The target is the hydrogenase expression protein HupK from Corynebacterium, or possibly one domain of it: MLPTLRKGAADAANLGFVHEVALSMQLAKVVTRAAEGRTVRCVHLRIGALRQVVPETLSYAWNFVSRDASLGEAKLDIDWVPAVIECPLGHRSEVGPLDGLVCPECSQPGHVISGEEFTIVDIDVDINA

The starting design is a minibinder of 80 residues: QRTMKIFIRLSFDKNGKPVGFVFIFPRSDGGLSEEEAKAEAKRRVREVVDDDDEFELEDVTEDEDGNLYFFFRRKKKQQQ

Predicted complex (target, then binder):
């Protein structure tokens, strides 16, 4: 059973919303199975800045998906992980998603230290369900 | 209200597809033997993903508190 999507939005916005809905549906499936019938109170996520996921948009999509999956009491608790690179000279710099992976101090390319995460860490469930 | 944590530690690739996860079995909860924990971990794989046959147990470790960590990772599609 697929959720009903509102028609008529701009293609980029629709693609962004559809993506977050698909992620939310995947989350709901995993969470429901892990909970084994218990009431879920919170879903703890780690999401990196390089994943191009907007927390507000994901939470908005989750509200629709969670209600359809009987998870209407479950909140998302998102630990946002900044994007950090390290260049060959050892400079560690926080970067934005449009900055590329280039050190602002020395202009050499860096490798990603953090920011690529998308992980369900755990869930909080009622004991007596 | 009382709650407990269920540890999942499930990671997703760039397309939102599950690629790896860890089940943690605390020593203080249940007193499972390694064989019992292995069986339960395999059962939990079926509880969290539809394509459980696409995952294999990669490693099992124990921390200093006696908790068992079962690492699962998606199999590669090619024969190997």
């Amino acid at each position: 059973m697929l959720p009903t999507l509102r028609k008529g939005a701009a293609d980029a916005a629709n693609l962004g919303f559809v993506h977050e809905v698909a992620l939310s549906m995947q989350l709901a499936k995993v969470v429901t199975r892990a909970a084994e019938g218990r009431t879920v109170r919170c879903v703890h996520l780690r999401i990196g800045a390089l994943r191009q996921v907007v927390p507000e948009t994901l939470s908005y999509a989750w509200n629709f998906v969670s209600r359809d999956a009987s998870l209407g009491e479950a909140k998302l608790d998102i630990d946002w992980v900044p994007a950090v690179i390290e260049c060959p000279l050892g400079h560690r710099s926080e970067v934005g998603p449009l900055d590329g992976l280039v050190c602002p101090e020395c202009s050499q390319p860096g490798h990603v230290i953090s920011g690529e995460e998308f992980t369900i860490v755990d869930i909080d469930v009622d004991i007596n369900a | 209200q009382r709650t407990m944590k269920i540890f999942i530690r499930l990671s997703f690739d760039k397309n939102g597809k599950p690629v790896g996860f860890v089940f943690i079995f605390p020593r203080s909860d249940g007193g499972l033997s390694e064989e019992e924990a292995k069986a339960e971990a395999k059962r939990r794989v079926r509880e969290v993903v539809d394509d459980d046959d696409e995952f294999e147990l990669e490693d099992v470790t124990e921390d200093e508190d006696g908790n068992l960590y079962f690492f699962f990772r998606r199999k590669k599609k090619q024969q190997q």

The site has two parts. One is a helical stretch of the target, roughly H19 to A35, followed by a loop carrying E36 and R38. The other is a sheet that includes the strand from F118 to D126, with R51 and I127 in nearby loops. Every structure and outcome here is computed, and none rests on a binding measurement.

We compare each variant with the best design so far, which we call the reference. Substitutions are always in the binder. Our first reference is the starting design, which the model cannot place on the target with confidence.

## Variant 1: E47D

We begin in the binder's first helix, where E47D shortens an acidic side chain that has no reliable contacts to describe. The result is likely on par with the reference. The placement stays uncertain, and we keep E47.

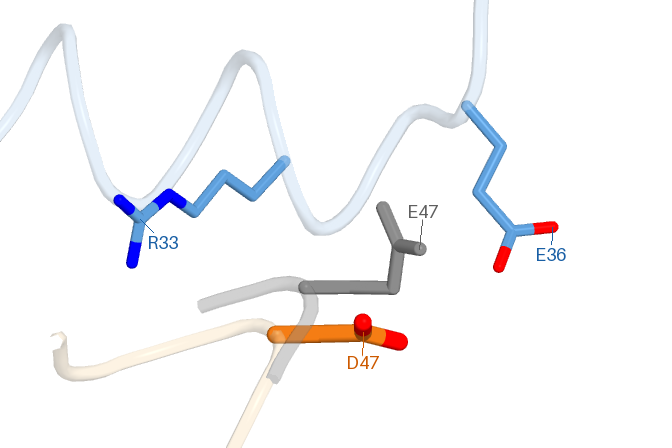
E47D near target R33 and E36, with the old side chain gray, the new one orange and target residues blue. Throughout, dashed lines are the polar contacts of just the one model drawn; the discussion ignores those that don't recur across predictions.

## Variant 2: K5M+P18Y

K5M removes a charge from the binder's first strand, and P18Y puts an aromatic ring in place of a loop proline. Neither original residue has a known partner. By the model's reckoning, this variant is a weaker binder than the reference. With no trustworthy pose on either side, contacts cannot tell us why.

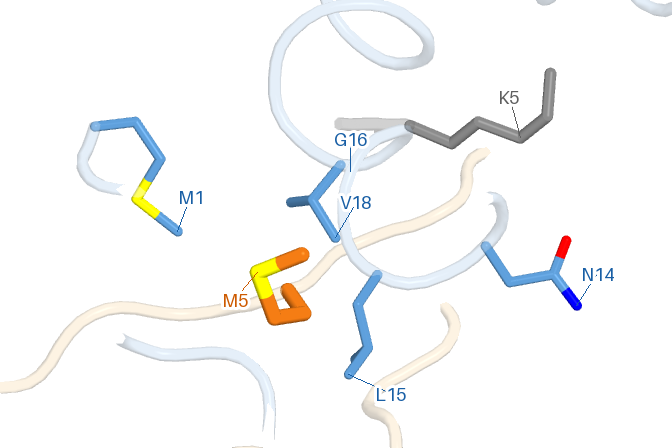
K5M near target M1, N14, L15, G16 and V18, with the old binder laid onto the new pose.

## Variant 3: F12L

In the second strand, F12L exchanges an aromatic ring, also without defined contacts, for a smaller branched side chain. Judged against the reference, it is predicted to improve binding, and it becomes our new reference.

Now we have a pose to look at. L12 packs against target Q26 and F118, and its backbone hydrogen-bonds to target R51 and the backbone of F118. Perhaps leucine fits between helix and sheet more easily than phenylalanine, letting the strands pair.

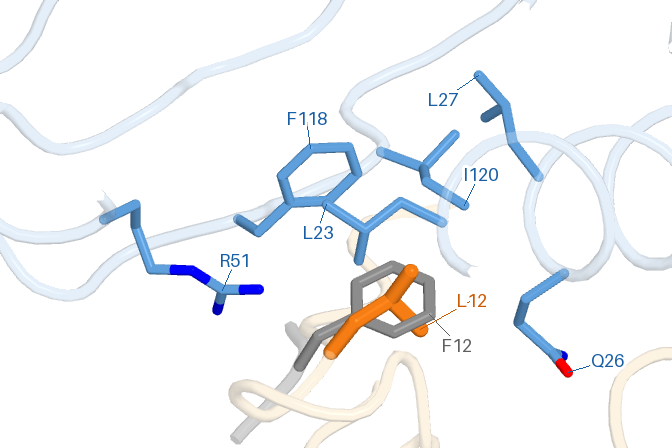
F12L with target L23, Q26, L27, R51, F118 and I120.

## Variant 4: K5N+I8V

Binder K5 lies against target D122 and forms salt bridges with D122 and D124. Binder I8 touches target V30, A34, I120 and I123 and pairs with the backbone of V121. We try K5N+I8V, and the result is likely a poorer binder than the reference.

The model can no longer settle on a pose. Asparagine cannot make salt bridges and valine offers less hydrophobic surface, so either change could be responsible.

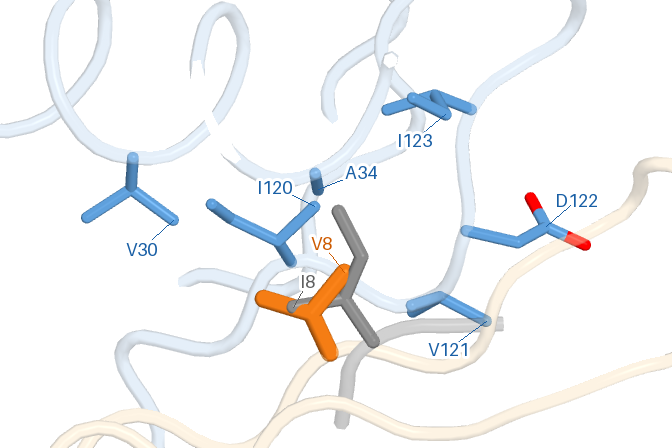
I8V with target V30, A34 and I120 through I123.

## Variant 5: E47L+V49T

Binder E47 sits close to target E36, acid beside acid, while the loop residue V49 hydrogen-bonds through its backbone to target R33. The model rates E47L+V49T a stronger binder than the reference, and we carry both substitutions forward.

L47 packs against target R33 and E36, and T49 keeps the backbone bond. Binder V48 gains target A34, although I8 loses target V30, and L12 and P18 lose target Q26. Trading repulsion for packing on the carbon portions of charged side chains is a plausible explanation, but we cannot separate it from the effect of V49T.

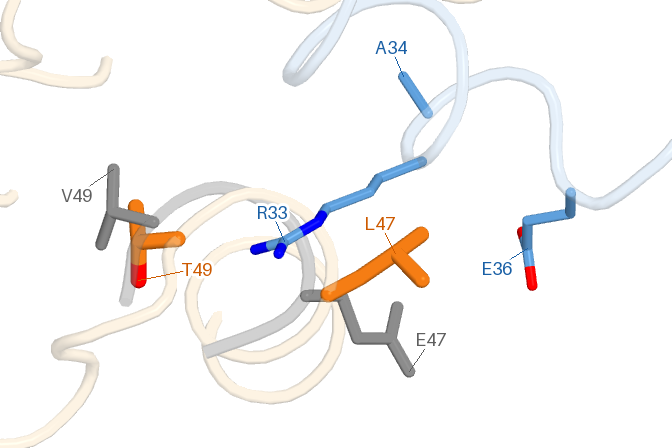
E47L+V49T with target R33, A34 and E36.

## Variant 6: F7Y+L10T

Binder F7, in a loop, only grazes target V121 and D122. L10, in the second strand, touches target V30 and I120 and pairs with the backbone of I120. Against the reference, F7Y+L10T is expected to confer improved binding, so this pair is kept too.

Y7 just brushes target D122, and T10 keeps its hold on I120 but not V30. Binder R9 now rests on target T119, E40 approaches the like charge of target E36, and I8 loses I120, V121 and I123. These contacts hardly explain a gain. Threonine's preference for strands may help, though neither substitution is tested alone.

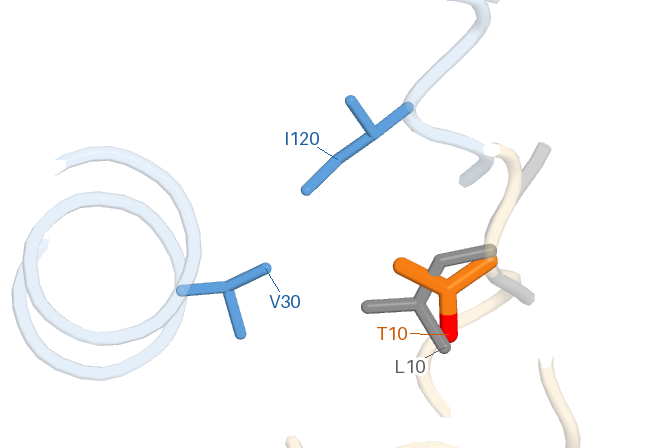
L10T with target V30 and I120.

## Variant 7: R2N

Near the binder's N terminus, R2 packs against target I127 and hydrogen-bonds with it, backbone to backbone. R2N gives a design that likely matches the reference. Asparagine keeps both interactions, which suggests that the positive charge matters little here. The reference stands.

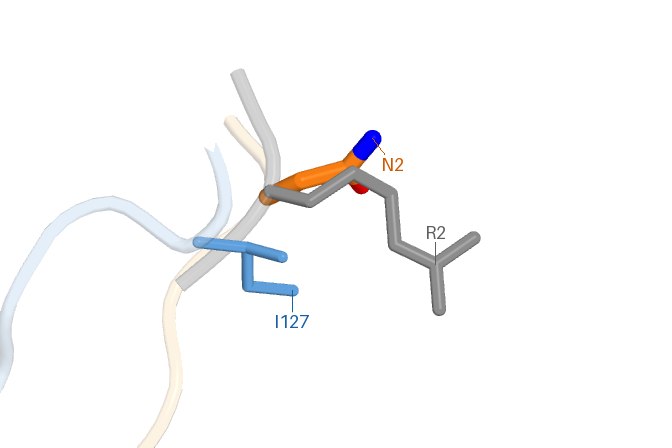
R2N with target I127.

## Variant 8: M4R+N15D

Binder M4, in the first strand, lies against target R38, V125 and I127 and pairs with the backbone of V125. N15, in a loop, has no consistent partner. By the model's reckoning, M4R+N15D binds more weakly than the reference.

R4 keeps the backbone bond and I127, but stops packing on V125 and brings a positive charge up to target R38. D15 skims target L23 and Q26. Binder V48 shifts from target R33 to V30, and the hydrogen bonds from S11 to target T119 and T49 to target R33 disappear. Repulsion is a reasonable suspect, but two things have changed.

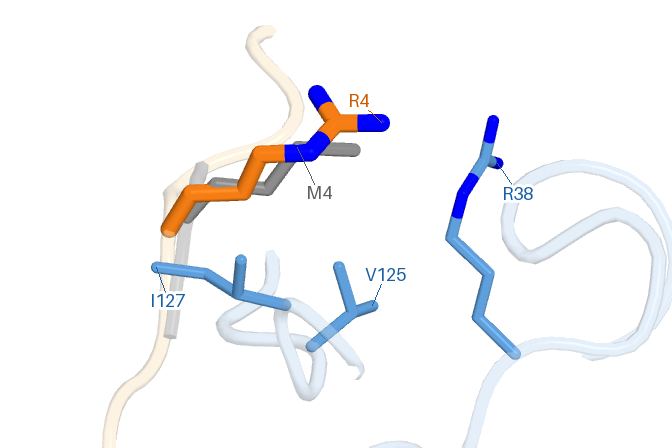
M4R with target R38, V125 and I127.

## Variant 9: M4R

Here is M4R alone, replacing the same methionine among target R38, V125 and I127. Judged against the reference, it diminishes predicted binding.

R4 touches target R38 and I127, but again crowds a like charge and gives up side-chain packing on V125. Binder I8 regains target I120, S11 loses its bond to target T119, and E40 moves off target E36. This substitution is costly by itself, probably because the spot suits an uncharged, hydrophobic residue.

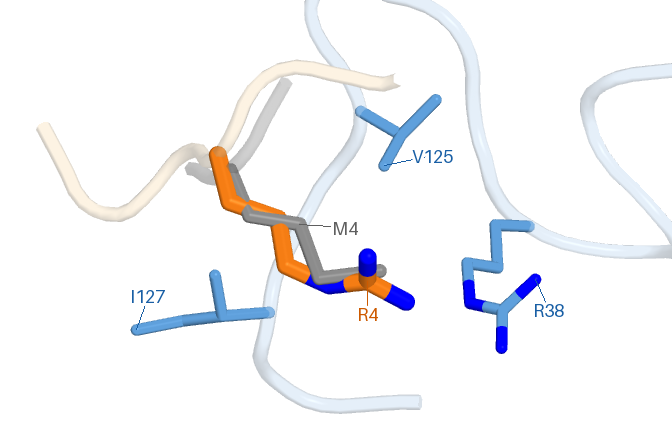
M4R on its own, with target R38, V125 and I127.

## Variant 10: R2N+N15D

R2N+N15D combines the position beside target I127 with the loop position that has no steady partner. This is likely as good a binder as the reference, which we retain. N2 keeps its backbone bond while losing its packing on I127, and D15 finds no lasting contact. Both positions seem to tolerate these changes.

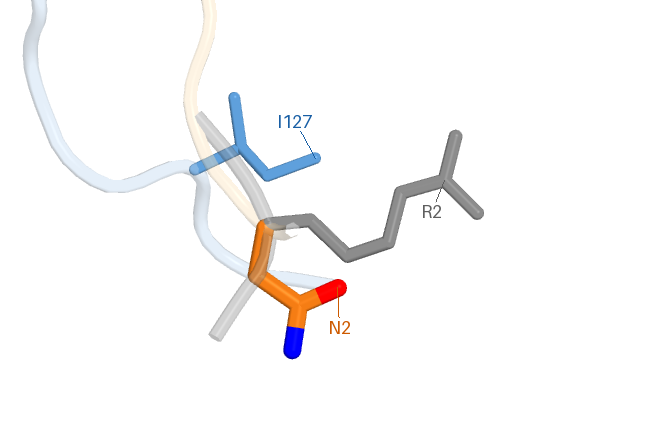
R2N from this pair, with target I127.

## Variant 11: Q1S+V48I

The binder's first residue, Q1, rests on target D126, and V48 in the helix rests on target R33 and A34. The model reckons that Q1S+V48I binds about as well as the reference, so we leave it behind.

S1 makes only glancing contact with target R41 and D126. I48 packs on target V30 and A34, with a backbone bond to R33. Binder I8 gains target I120, while R9 and S11 lose target T119 and D13 loses target R51. Gains and losses may simply cancel.

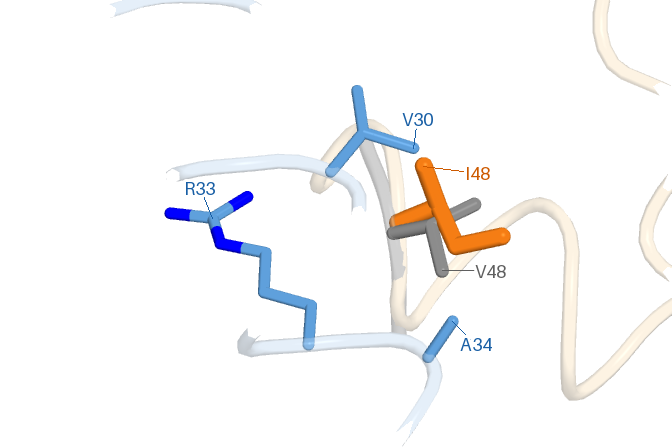
V48I with target V30, R33 and A34.

## Variant 12: I8Y+L12M

Binder I8 now touches just target A34, while L12 packs on target F118 and makes backbone bonds to F118 and R51. Compared with the reference, I8Y+L12M is predicted to reduce binding.

Y8 still touches A34. M12 keeps leucine's interactions and adds target L27, V30 and I120, while binder S11 loses its bond to target T119. So more contact need not mean a better design. Tyrosine's bulk or methionine's flexibility might carry a cost, but the contacts leave this open.

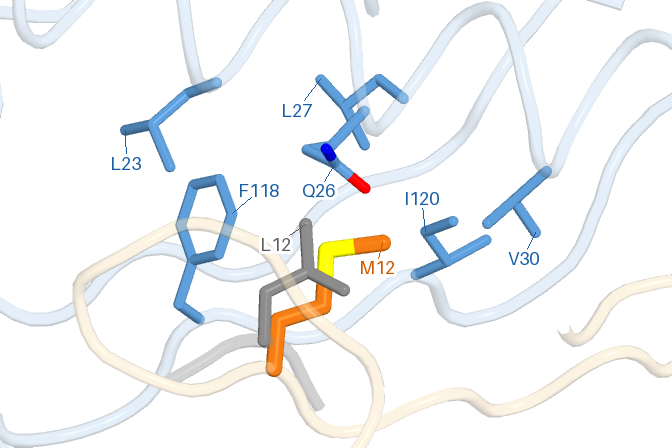
L12M with target L23, Q26, L27, V30, F118 and I120.

## Variant 13: R2N+R9V

This variant pairs R2N, beside target I127, with R9V, which replaces the second-strand arginine lying on target T119. It is likely a far poorer binder than the reference.

N2 retains only its backbone bond, and V9 scarcely reaches target T119, I120 and V121. Since R2N alone makes little difference, suspicion falls on the shorter side chain at position 9, though these small contact changes do not explain so large a drop.

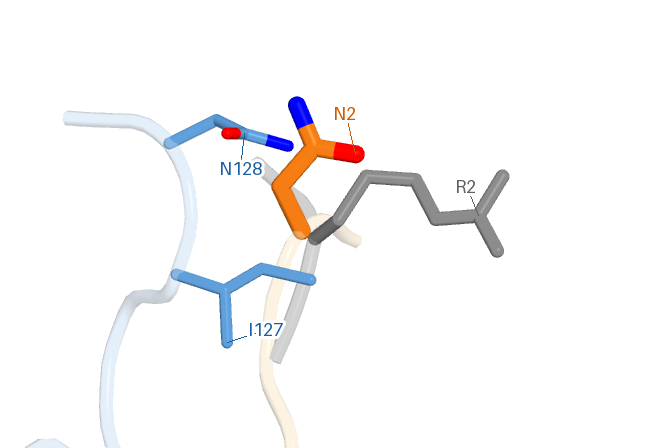
R2N with target I127 and N128.

## Variant 14: Y7W+D13K

Y7W enlarges the ring that brushes target D122. D13K reverses the charge of a loop residue whose backbone bonds to target R51. By the model's reckoning, this variant is much weaker than the reference, and it has no dependable pose. Lysine might be repelled by R51, or tryptophan might not fit; we cannot say which.

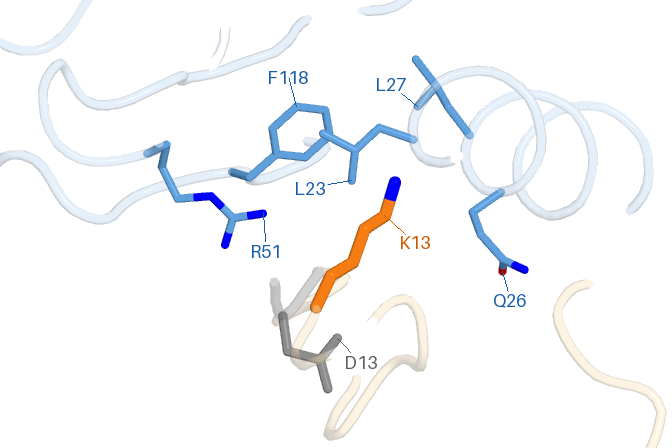
D13K near target L23, Q26, L27, R51 and F118, with the variant laid onto the earlier design's pose.

## Variant 15: L47K+D50E

Binder L47 packs against target R33 and E36, and D50, in the following loop, forms salt bridges with target K29 and R33. Judged against the reference, L47K+D50E sharply diminishes predicted binding.

E50 preserves the salt bridges, while K47 touches E36 but no longer R33. Binder P18 gains target V30, and S11 loses its bond to target T119. A positive charge near R33 may be unwelcome, although the longer acid at position 50 could also contribute.

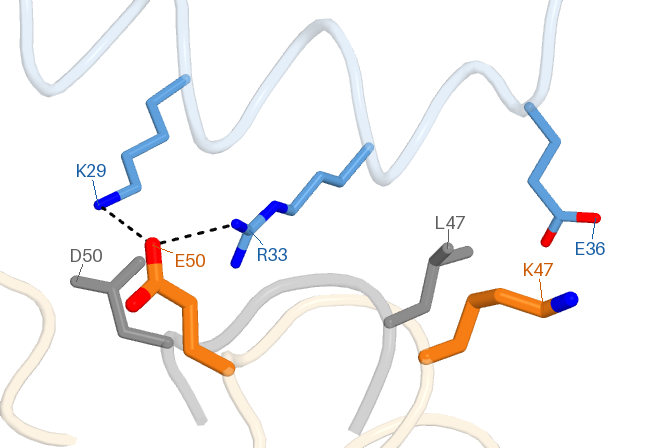
L47K+D50E with target K29, R33 and E36.

## Variant 16: R9V

Now R9V comes alone, removing the arginine that lies on target T119. The result is likely a poorer binder than the reference, though the drop is smaller than with R2N alongside.

Valine again only skims target T119, I120 and V121. Binder S11 loses its bond to T119, and Y7 settles against target D122. Valine usually suits strands, but here it seems too short to replace arginine's packing.

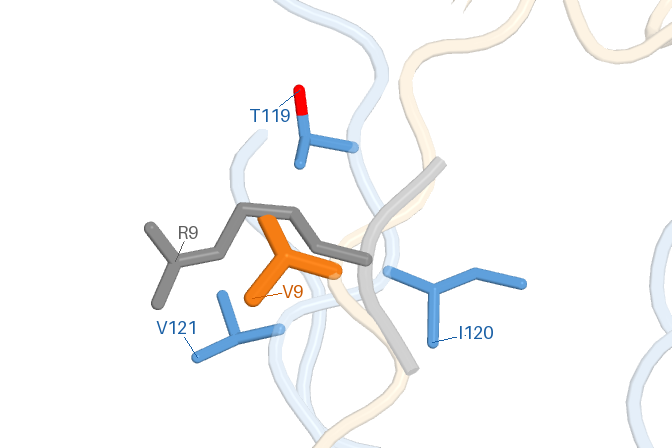
R9V with target T119, I120 and V121.

## Variant 17: D13N

D13N neutralizes the loop residue whose backbone bonds to target R51. The model finds it about as good a binder as the reference, which stays in place. The bond survives, as we might expect of a backbone interaction, and the negative charge appears dispensable.

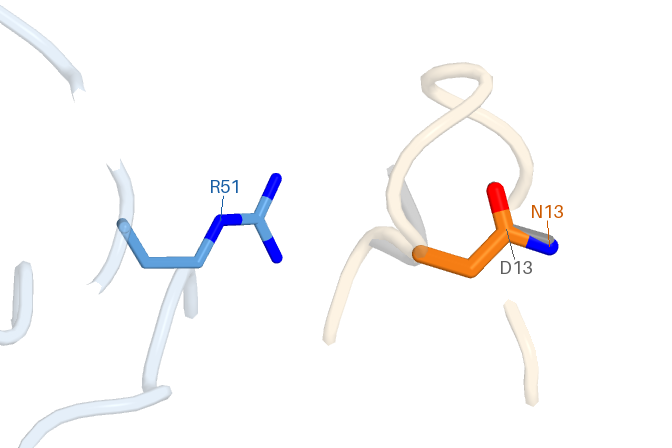
D13N with target R51.

## Variant 18: R9V+L47I

R9V+L47I changes the arginine on target T119 and the leucine on target R33 and E36. Against the reference, the pair is expected to weaken binding.

V9 grazes only target I120 and V121, I47 keeps R33 but loses E36, and binder S11 loses its bond to T119. R9V is already unfavorable alone, so we learn little about isoleucine except that it brings no rescue.

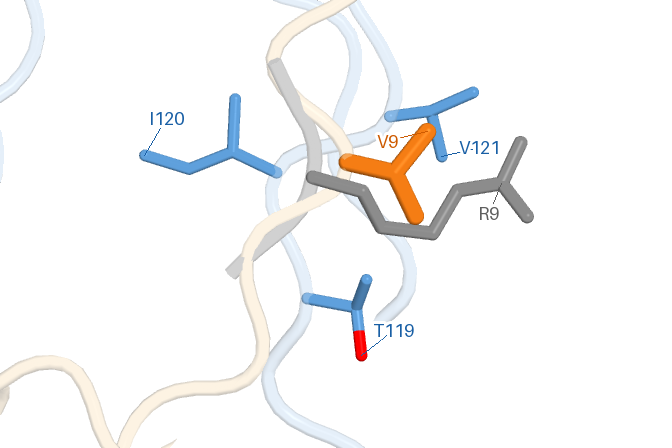
R9V from this pair, with target T119, I120 and V121.

## The resulting design

Our best design is variant 6, carrying F7Y+L10T+F12L+E47L+V49T. It is predicted to bind far better than the start, with a confidently modelled interface.

Here is its sequence: QRTMKIYIRTSLDKNGKPVGFVFIFPRSDGGLSEEEAKAEAKRRVRLVTDDDDEFELEDVTEDEDGNLYFFFRRKKKQQQ

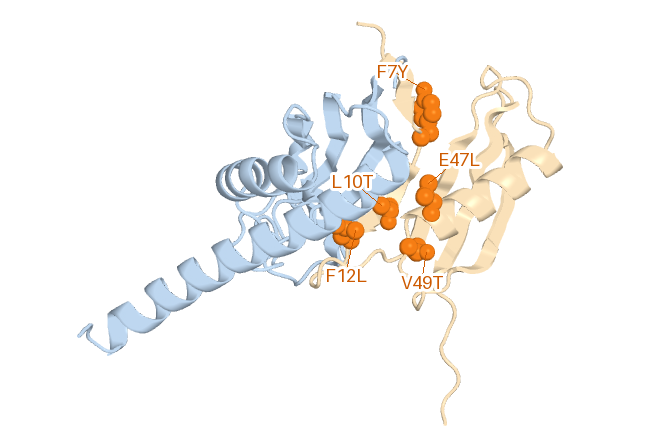
The whole final complex, with the target pale blue, the binder pale orange and the side chains that differ from the start as orange spheres.

## What this target wants

The predictions favor a binder that extends the target's sheet. Binder positions 2, 4, 6, 10 and 12 pair with the backbones of target I127, V125, I123, I120 and F118. Along that edge, they favor uncharged methionine at 4, arginine's long side chain at 9, and leucine over phenylalanine at 12. The design also has hydrophobic I6 on target I123 and V125, I8 on target A34, and K5 facing target D122 and D124. T10 and Y7 are supported only as a pair.

Along the target's helix, the favored arrangement has hydrophobic residues at binder positions 47 and 48 against target R33, A34 and E36, with the backbone of T49 bonded to R33. Binder D50 meets target K29 and R33, and binder R43 meets target E36. Positions 1, 2, 13, 15 and 48 accept the mild changes tried.

The clearest things to avoid are arginine at 4, beside target R38, and valine at 9. Charge at 47, lysine at 13, bulkier rings at 7 or 8 and loss of K5 also deserve caution, though that evidence comes from paired substitutions.